Scientist: The surface this nanobody covers is a patch of helices and loops, with acidic side chains among aromatic rings, on a cytoplasmic protein from an unclassified Fibrobacter.

The target sequence, possibly a single domain, is MTILLYMNFDELHKLSFKNRGVLSTATQCGCFYCKRLFAPSEITEWTDDGEETALCPYCSIDSVIPNLDNTLNAELLETMNQKFF

The starting nanobody is QVQLVESGGGLVQAGGSLRLSCAASRSHLIGYTVGWYRQAPGKQRELVADIESKGETDYADSVKGRFTIARDNAKNTAYLQMNSLKPEDTAVYYCNAQRPYREGLDLWGQGTQVTVSS

Predicted starting complex, target first:
């Protein structure tokens, strides 16, 4: 059992900010604006001071979160989209 | 690095209109609440209007019915339509953008002067 199973949506939103480090160790991520899942290797543009925040390679919005503990899926992205957009 | 750029300020007679624009460069406004603030000489900066990512708007009492805020996410731009301008609207107007869970990391423009002559 991992602590990450209990992260709430606000904590997941925080993972969209300054997330280069977390994304470097993830094998999957997703954007909660356009709701696409993709590999972190597809990320080519970064924003923020120091370029530490990913931009979605499909919609360019800084709403990319990593898949932690296999909890990321289309349903989670849809729920986060409805909550924050 | 310049993140927000205001335009549309200037000199106008009382009763006139101006439209301010705020364009984002090297950032996207989707997901942000965009606001206009103003500061007159010797006064504190005050919120004039803001518009949430979902389109909900809020206005200062002093401008309700005269000013309209709007956004065009496709053009990465927000607008403030200012009608029925009064001399007390004279100020430097600043664009601001805020996002949840990024406290203290607001984006600010450099400001545009609006001067309303009587």
């Amino acid at each position: 059992m991992t602590i990450l199973l209990y992260m709430n949506f606000d904590e997941l939103h925080k993972l969209s900010f300054k997330n280069r480090g977390v994304l470097s160790t993830a094998t999957q991520c997703g954007c909660f604006y356009c709701k696409r899942l993709f590999a972190p290797s597809e990320i080519t543009e970064w924003t923020d001071d120091g370029e530490e925040t990913a931009l979605c390679p499909y919609c360019s919005i800084d709403s990319v979160i990593p898949n932690l503990d296999n909890t990321l899926n289309a349903e989670l992205l849809e729920t986060m989209n409805q909550k924050f957009f | 690095q310049v993140q927000l750029v205001e335009s549309g300020g200037g000199l106008v007679q009382a009763g006139g209109s101006l439209r301010l624009s705020c364009a984002a460069s090297r950032s996207h406004l989707i997901g942000y609440t965009v606001g206009w603030y103003r500061q007159a000489p010797g006064k504190q900066r005050e919120l004039v209007a803001d518009i949430e990512s979902k389109g909900e708007t809020d206005y200062a009492d002093s401008v309700k019915g005269r000013f309209t805020i709007a956004r065009d996410n496709a053009k990465n731009t927000a607008y403030l339509q200012m009608n029925s301008l009064k001399p007390e609207d004279t100020a430097v107007y600043y664009c601001n953008a805020q996002r949840p869970y990024r406290e203290g990391l607001d984006l600010w423009g450099q400001g545009t002067q609006v001067t309303v002559s009587s």

Numbering is sequential along each chain. How do the two meet?

Colleague: Every structure and outcome here is a model's prediction, plausible but never measured. The binder's CDR3 sends Arg99 and Arg102 to the target's Asp62, lays Tyr101 along the helix bearing Asp10, and rests Leu105 on Phe17. CDR1 covers the target's Tyr33, Ser60 and Ile61, and CDR2 reaches Phe85.

Scientist: What happens with Leu105 to Ala in CDR3?

Colleague: It comes out ahead in the prediction and becomes the current lead. Both side chains lie against the target's Phe17, so a methyl group may supply that contact with less crowding.

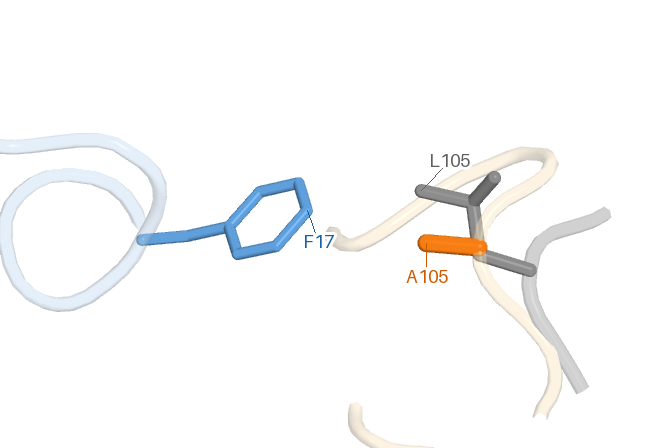
Leu105 to Ala beside target Phe17, with the old side chain gray, the new one orange and the target blue. Dashes in these pictures mark polar contacts in a single prediction; only those that persist from model to model count as bonds in the text.

Scientist: And Gly31 to Trp in CDR1?

Colleague: That is a large predicted loss, so glycine stays. It only grazes the target's Phe85, and with tryptophan the binder cannot be placed reliably. There is probably no room for the large ring.

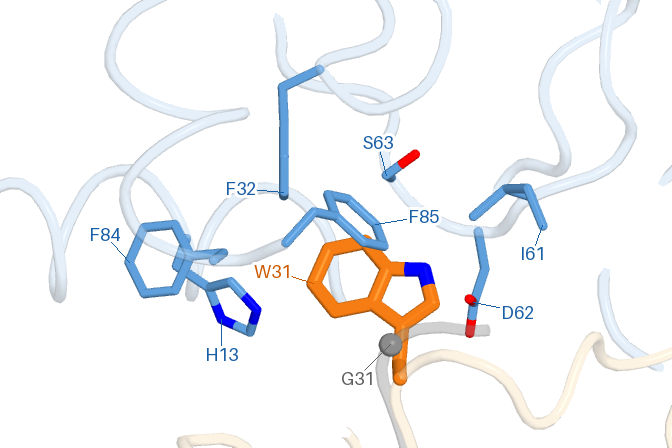
Gly31 to Trp, with target residues including Phe32, Asp62 and Phe85.

Scientist: How about Ala105 to Val?

Colleague: It is expected to hurt and is dropped. Valine touches the target's Phe17 just as alanine does, but like leucine it is branched and bulkier, which suggests the site prefers something small.

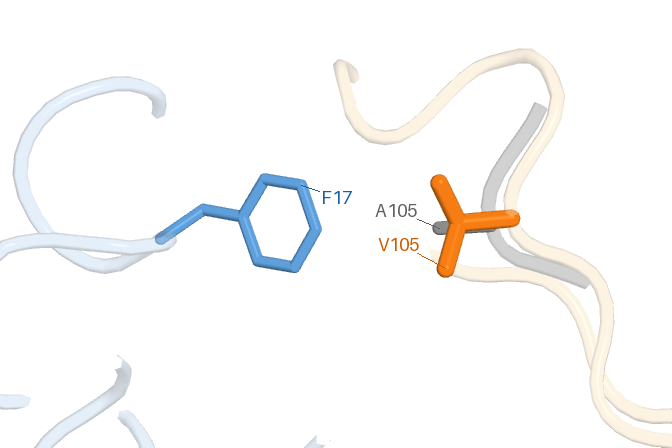
Ala105 to Val beside target Phe17.

Scientist: What about combining Gly31 to Ala, Ser53 to Asn in CDR2, and Arg99 to Thr?

Colleague: This step comes out far behind in the prediction and is discarded. Gly31 and Ser53 only brush the target's C-terminal end, whereas Arg99 forms a salt bridge with Asp62 and hydrogen bonds with that residue's backbone and Ser63. The variant has no dependable placement. Losing arginine is a plausible cause, but the edits are not separated.

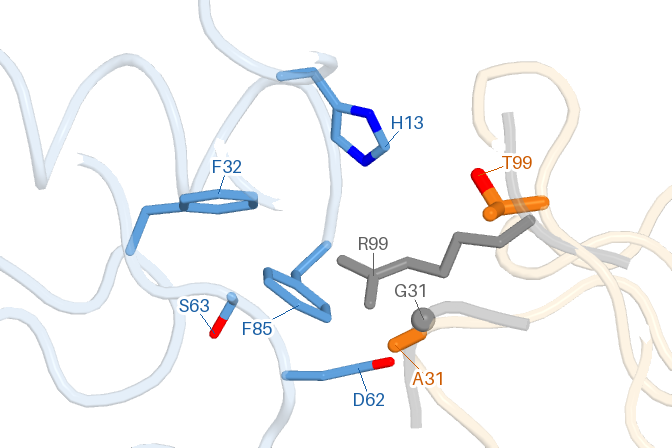
Arg99 to Thr and Gly31 to Ala, with target His13, Phe32, Asp62, Ser63 and Phe85.

Scientist: What does Tyr32 to Ser do in CDR1?

Colleague: It is predicted to be tolerated, with no real change, and the current lead keeps tyrosine. The hydrogen bond and packing with the target's Asp62 disappear, as does Arg99's bond to Ser63. New hydrogen bonds from the binder's His28 and Ser53 to the target backbone may compensate.

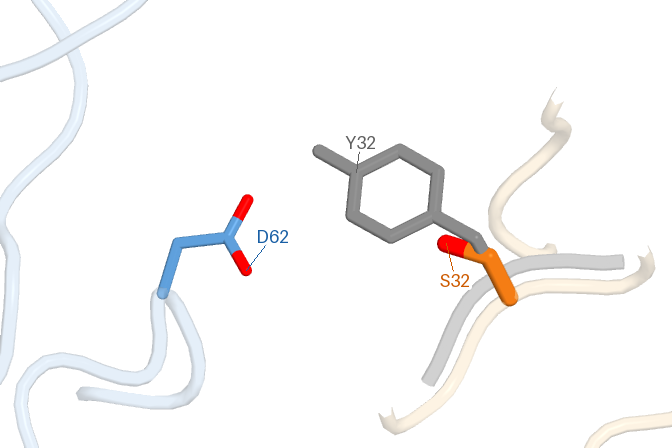
Tyr32 to Ser beside target Asp62.

Scientist: And Tyr32 to Asp?

Colleague: A predicted loss, and it is not kept. Like serine, aspartate gives up the target's Asp62 and costs Arg99 its bond to Ser63, but no new bonds appear. Its negative charge may also be unwelcome near Asp62.

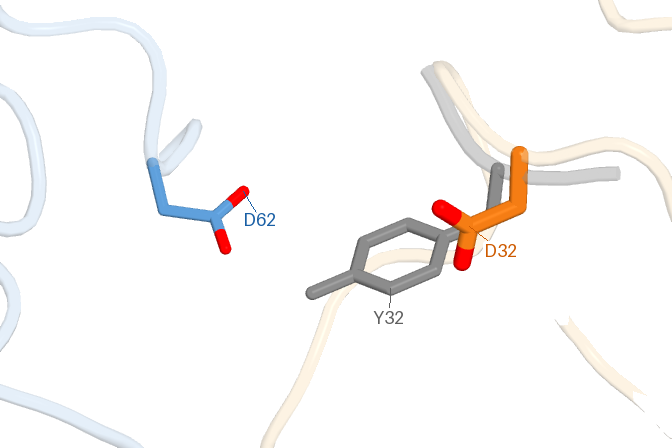
Tyr32 to Asp beside target Asp62.

Scientist: Back in CDR3, how does Arg102 to Gly fare?

Colleague: It is predicted to be very damaging, so arginine stays. Arg102 hydrogen bonds to the target's Ser16, leans on Phe17 and pairs its charge with Asp62. Glycine has no side chain for those jobs, which likely explains why the model finds no convincing complex.

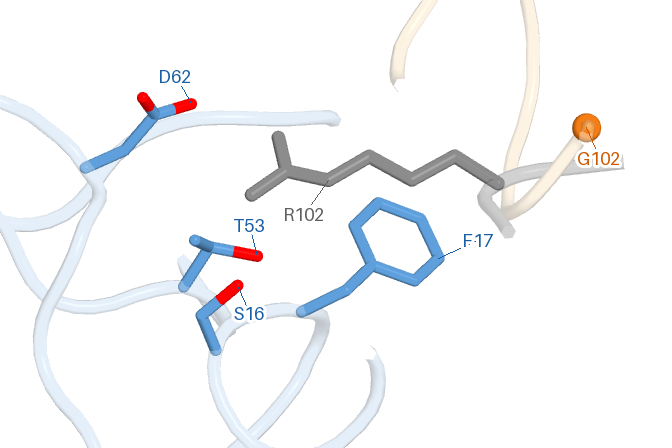
Arg102 to Gly, with target Ser16, Phe17, Thr53 and Asp62.

Scientist: Suppose Gly31 to Phe, Pro100 to Ile and Arg102 to Tyr come together?

Colleague: They are expected to hurt badly, and none is carried forward. The step adds bulk near the target's Phe85, replaces the proline resting on His13 and removes a charged partner of Asp62. The resulting arrangement is too uncertain to read, and no single edit can take the blame.

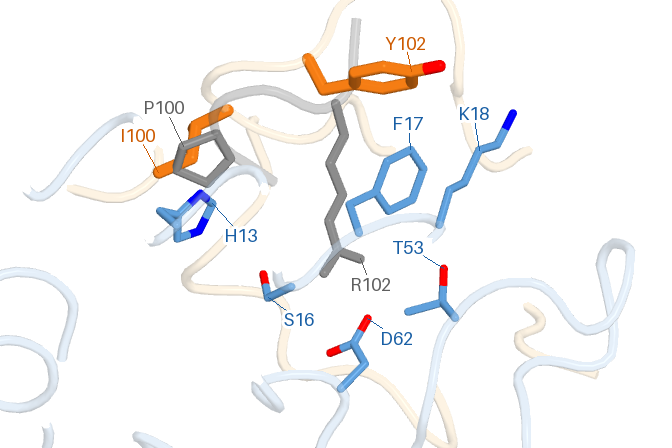
Arg102 to Tyr and Pro100 to Ile, with target residues including His13, Ser16, Phe17 and Asp62.

Scientist: What of Ser27 to Gly in CDR1, with Arg99 to His and Tyr101 to Leu?

Colleague: The set comes out behind in the prediction, and the current lead stands. Histidine hydrogen bonds to the target's His13 but lacks arginine's links to Asp62 and Ser63. Leucine keeps much of tyrosine's packing while losing Lys14 and the hydrogen bond to Asp10. Position 27 hardly meets the target either way. The lost polar contacts may outweigh the gains, which include a bond from the binder's Arg26 to the backbone of Trp46.

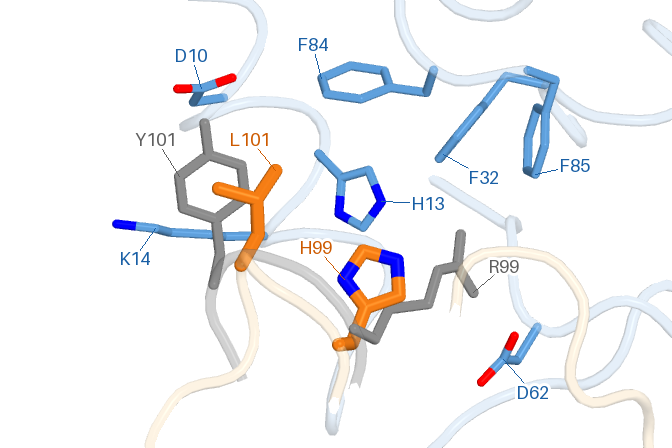
Tyr101 to Leu and Arg99 to His, with target residues including Asp10, His13, Asp62 and Phe84.

Scientist: And Tyr101 to Ala alone?

Colleague: It comes out about level in the prediction, so tyrosine remains. Alanine touches only the target's Lys14, giving up Asp10, His13 and Phe84. The binder's Pro100 now reaches Phe84, though the contacts don't fully explain why so little is lost.

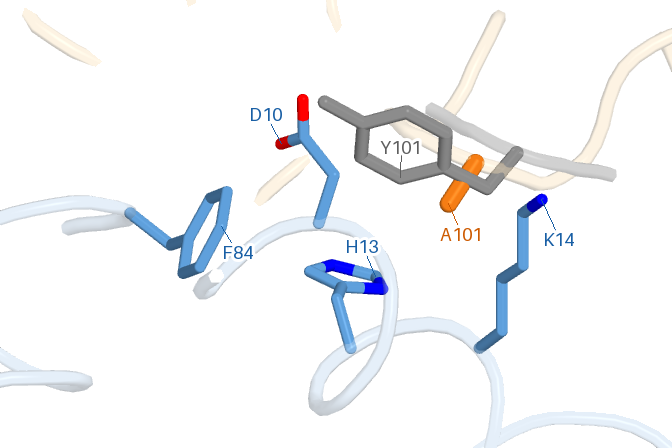
Tyr101 to Ala, with target Asp10, His13, Lys14 and Phe84.

Scientist: Next door, what does Pro100 to Leu do?

Colleague: It brings a large predicted gain and joins the current lead. Proline sits against the target's His13, whereas leucine settles on Phe84, taking over that contact from Tyr101. A longer hydrophobic side chain suits an aromatic ring, and removing proline's backbone constraint may also help the loop fit.

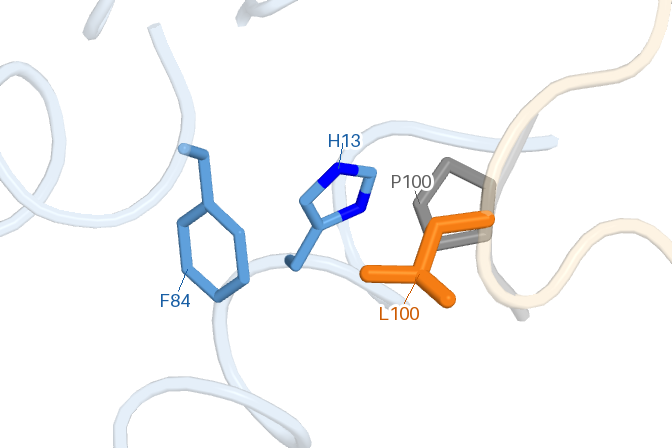
Pro100 to Leu, with target His13 and Phe84.

Scientist: How about Ile30 to Val in CDR1, plus Ser53 to Tyr and Asp58 to Asn in CDR2?

Colleague: Together they are predicted to be advantageous, and all three are kept. Valine holds the target's Tyr33 and Phe85 but lets go of Ile61. Tyr53 meets Phe84, where serine had no lasting contact, and position 58 has none before or after. The binder's Lys54 trades packing on Phe85 for a hydrogen bond to the backbone of Gln82, and Tyr101 regains Phe84. Fuller cover of that ring may be the reason, but no edit is isolated.

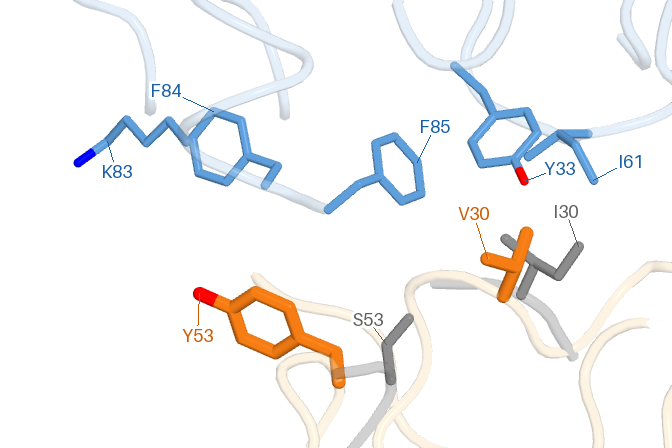
Ile30 to Val and Ser53 to Tyr, with target Tyr33, Ile61, Lys83, Phe84 and Phe85.

Scientist: What does Ala105 to Leu do in this setting?

Colleague: The reversal is expected to hurt, so alanine stays. Either residue contacts the target's Phe17. With leucine, however, Arg102 loses a hydrogen bond to Ser16, and Leu100 replaces Arg99 against His13. The extra bulk seems to disturb the neighbouring arginines.

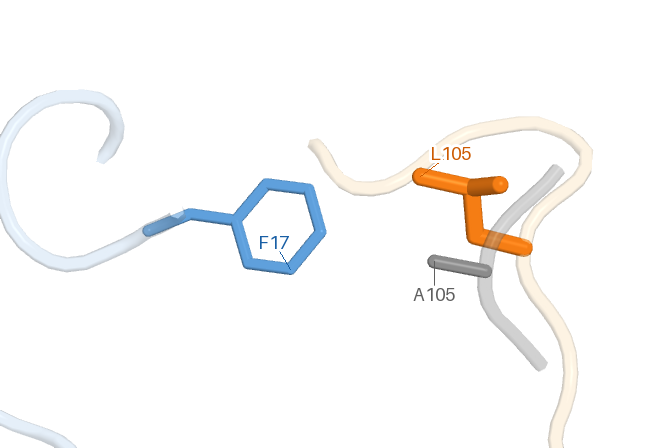
Ala105 to Leu beside target Phe17.

Scientist: And Arg102 to Tyr by itself?

Colleague: It falls far behind in the prediction and is set aside. Tyrosine makes no consistent contact, where arginine engaged the target's Ser16, Phe17 and Asp62. The binder's Arg99 picks up Ser16 and Phe17 but leaves His13 and Ser63. A neutral ring apparently cannot replace arginine's charge and hydrogen bond donors.

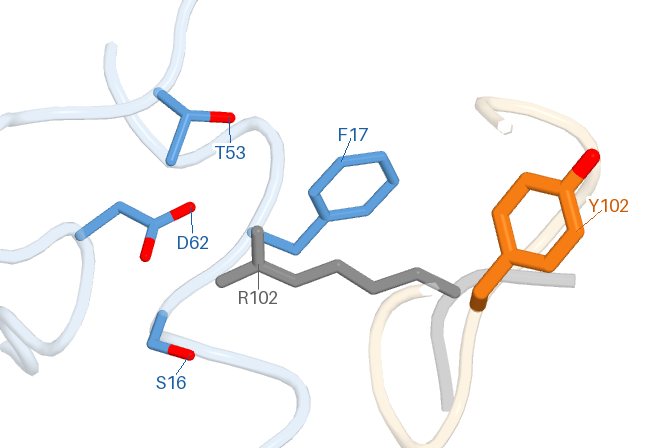
Arg102 to Tyr, with target Ser16, Phe17, Thr53 and Asp62.

Scientist: How does Tyr101 to Arg fare?

Colleague: That is a large predicted loss, and tyrosine is retained. Arginine still lies against the target's Asp10 and Lys14, but loses His13, Phe84 and the hydrogen bond to Asp10 without forming a salt bridge. Since alanine is tolerated in an earlier lead, the trouble may be arginine itself, perhaps its positive charge beside Lys14.

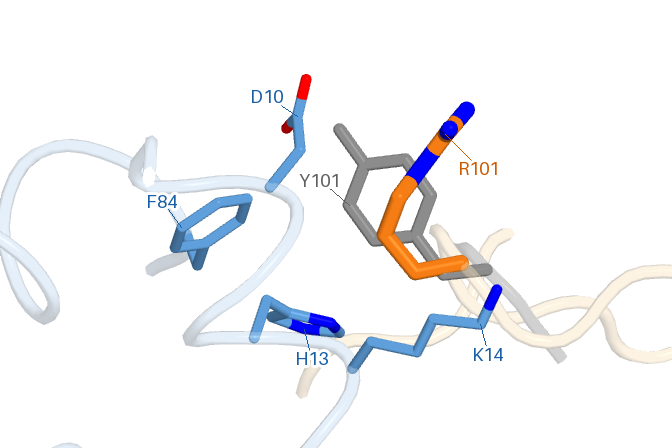
Tyr101 to Arg, with target Asp10, His13, Lys14 and Phe84.

Scientist: What about Arg99 to Tyr?

Colleague: It is predicted to be severely damaging and is not adopted. Arginine rests on the target's His13 and bonds to Asp62 and Ser63, while the tyrosine variant has no trustworthy placement. A rigid, uncharged ring probably fits this polar site poorly.

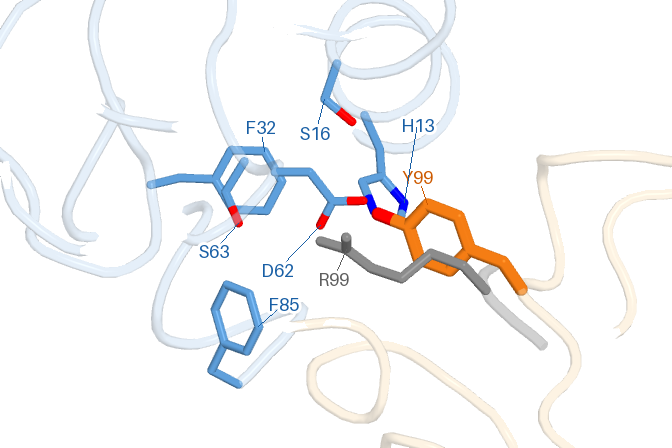
Arg99 to Tyr, with target residues including His13, Asp62 and Ser63.

Scientist: And Arg99 to Asp?

Colleague: It is expected to hurt greatly, leaving the current lead unchanged. Again the model cannot settle on a complex. Aspartate is short and carries the same charge as the target's Asp62, so it likely turns arginine's attraction into repulsion.

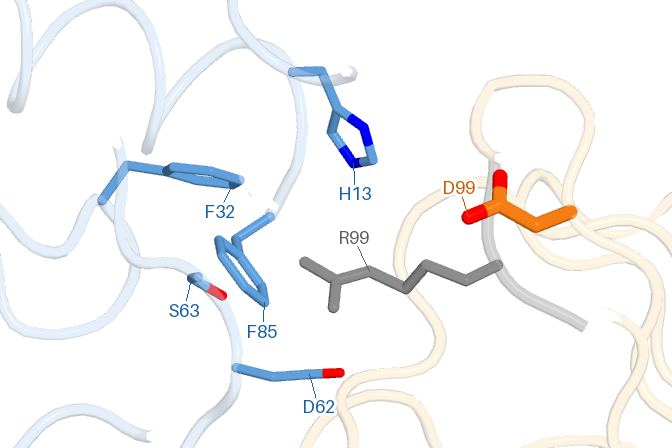
Arg99 to Asp, with target His13, Phe32, Asp62, Ser63 and Phe85.

Scientist: Which design is best overall?

Colleague: The one carrying Ile30 to Val, Ser53 to Tyr, Asp58 to Asn, Pro100 to Leu and Leu105 to Ala. It comes out far ahead of the start in the prediction, with a confidently modelled interface.

Its sequence is QVQLVESGGGLVQAGGSLRLSCAASRSHLVGYTVGWYRQAPGKQRELVADIEYKGETNYADSVKGRFTIARDNAKNTAYLQMNSLKPEDTAVYYCNAQRLYREGADLWGQGTQVTVSS

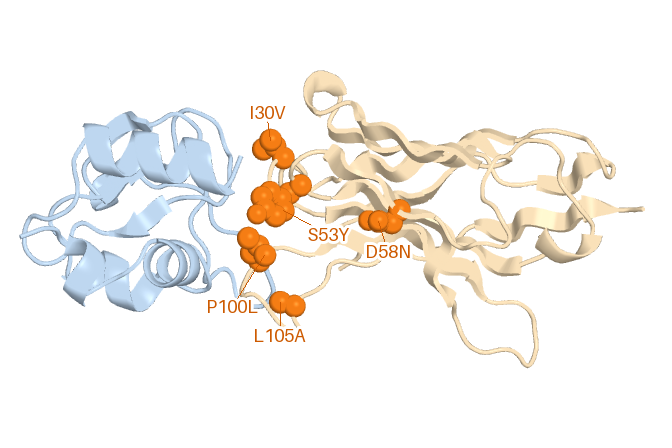
The whole final complex, with the target pale blue, the binder pale orange and the side chains that differ from the start as orange spheres.

Scientist: So what does this target want from a binder?

Colleague: The predictions favor arginines at binder positions 99 and 102, both paired with the target's Asp62 and hydrogen bonded to the nearby serines. They also favor hydrophobic cover for the target's Phe84, most clearly from Leu100 and possibly from Tyr53, and a small alanine at 105 against Phe17. The binder's Tyr32 and Tyr101 appear less essential than their contacts suggest, since serine and alanine, respectively, are tolerated there.

They argue against replacing either arginine, putting a bulky ring at 31 or enlarging 105. They also disfavor placing a charge beside a like charge on the target, as with aspartate at 32 or arginine at 101.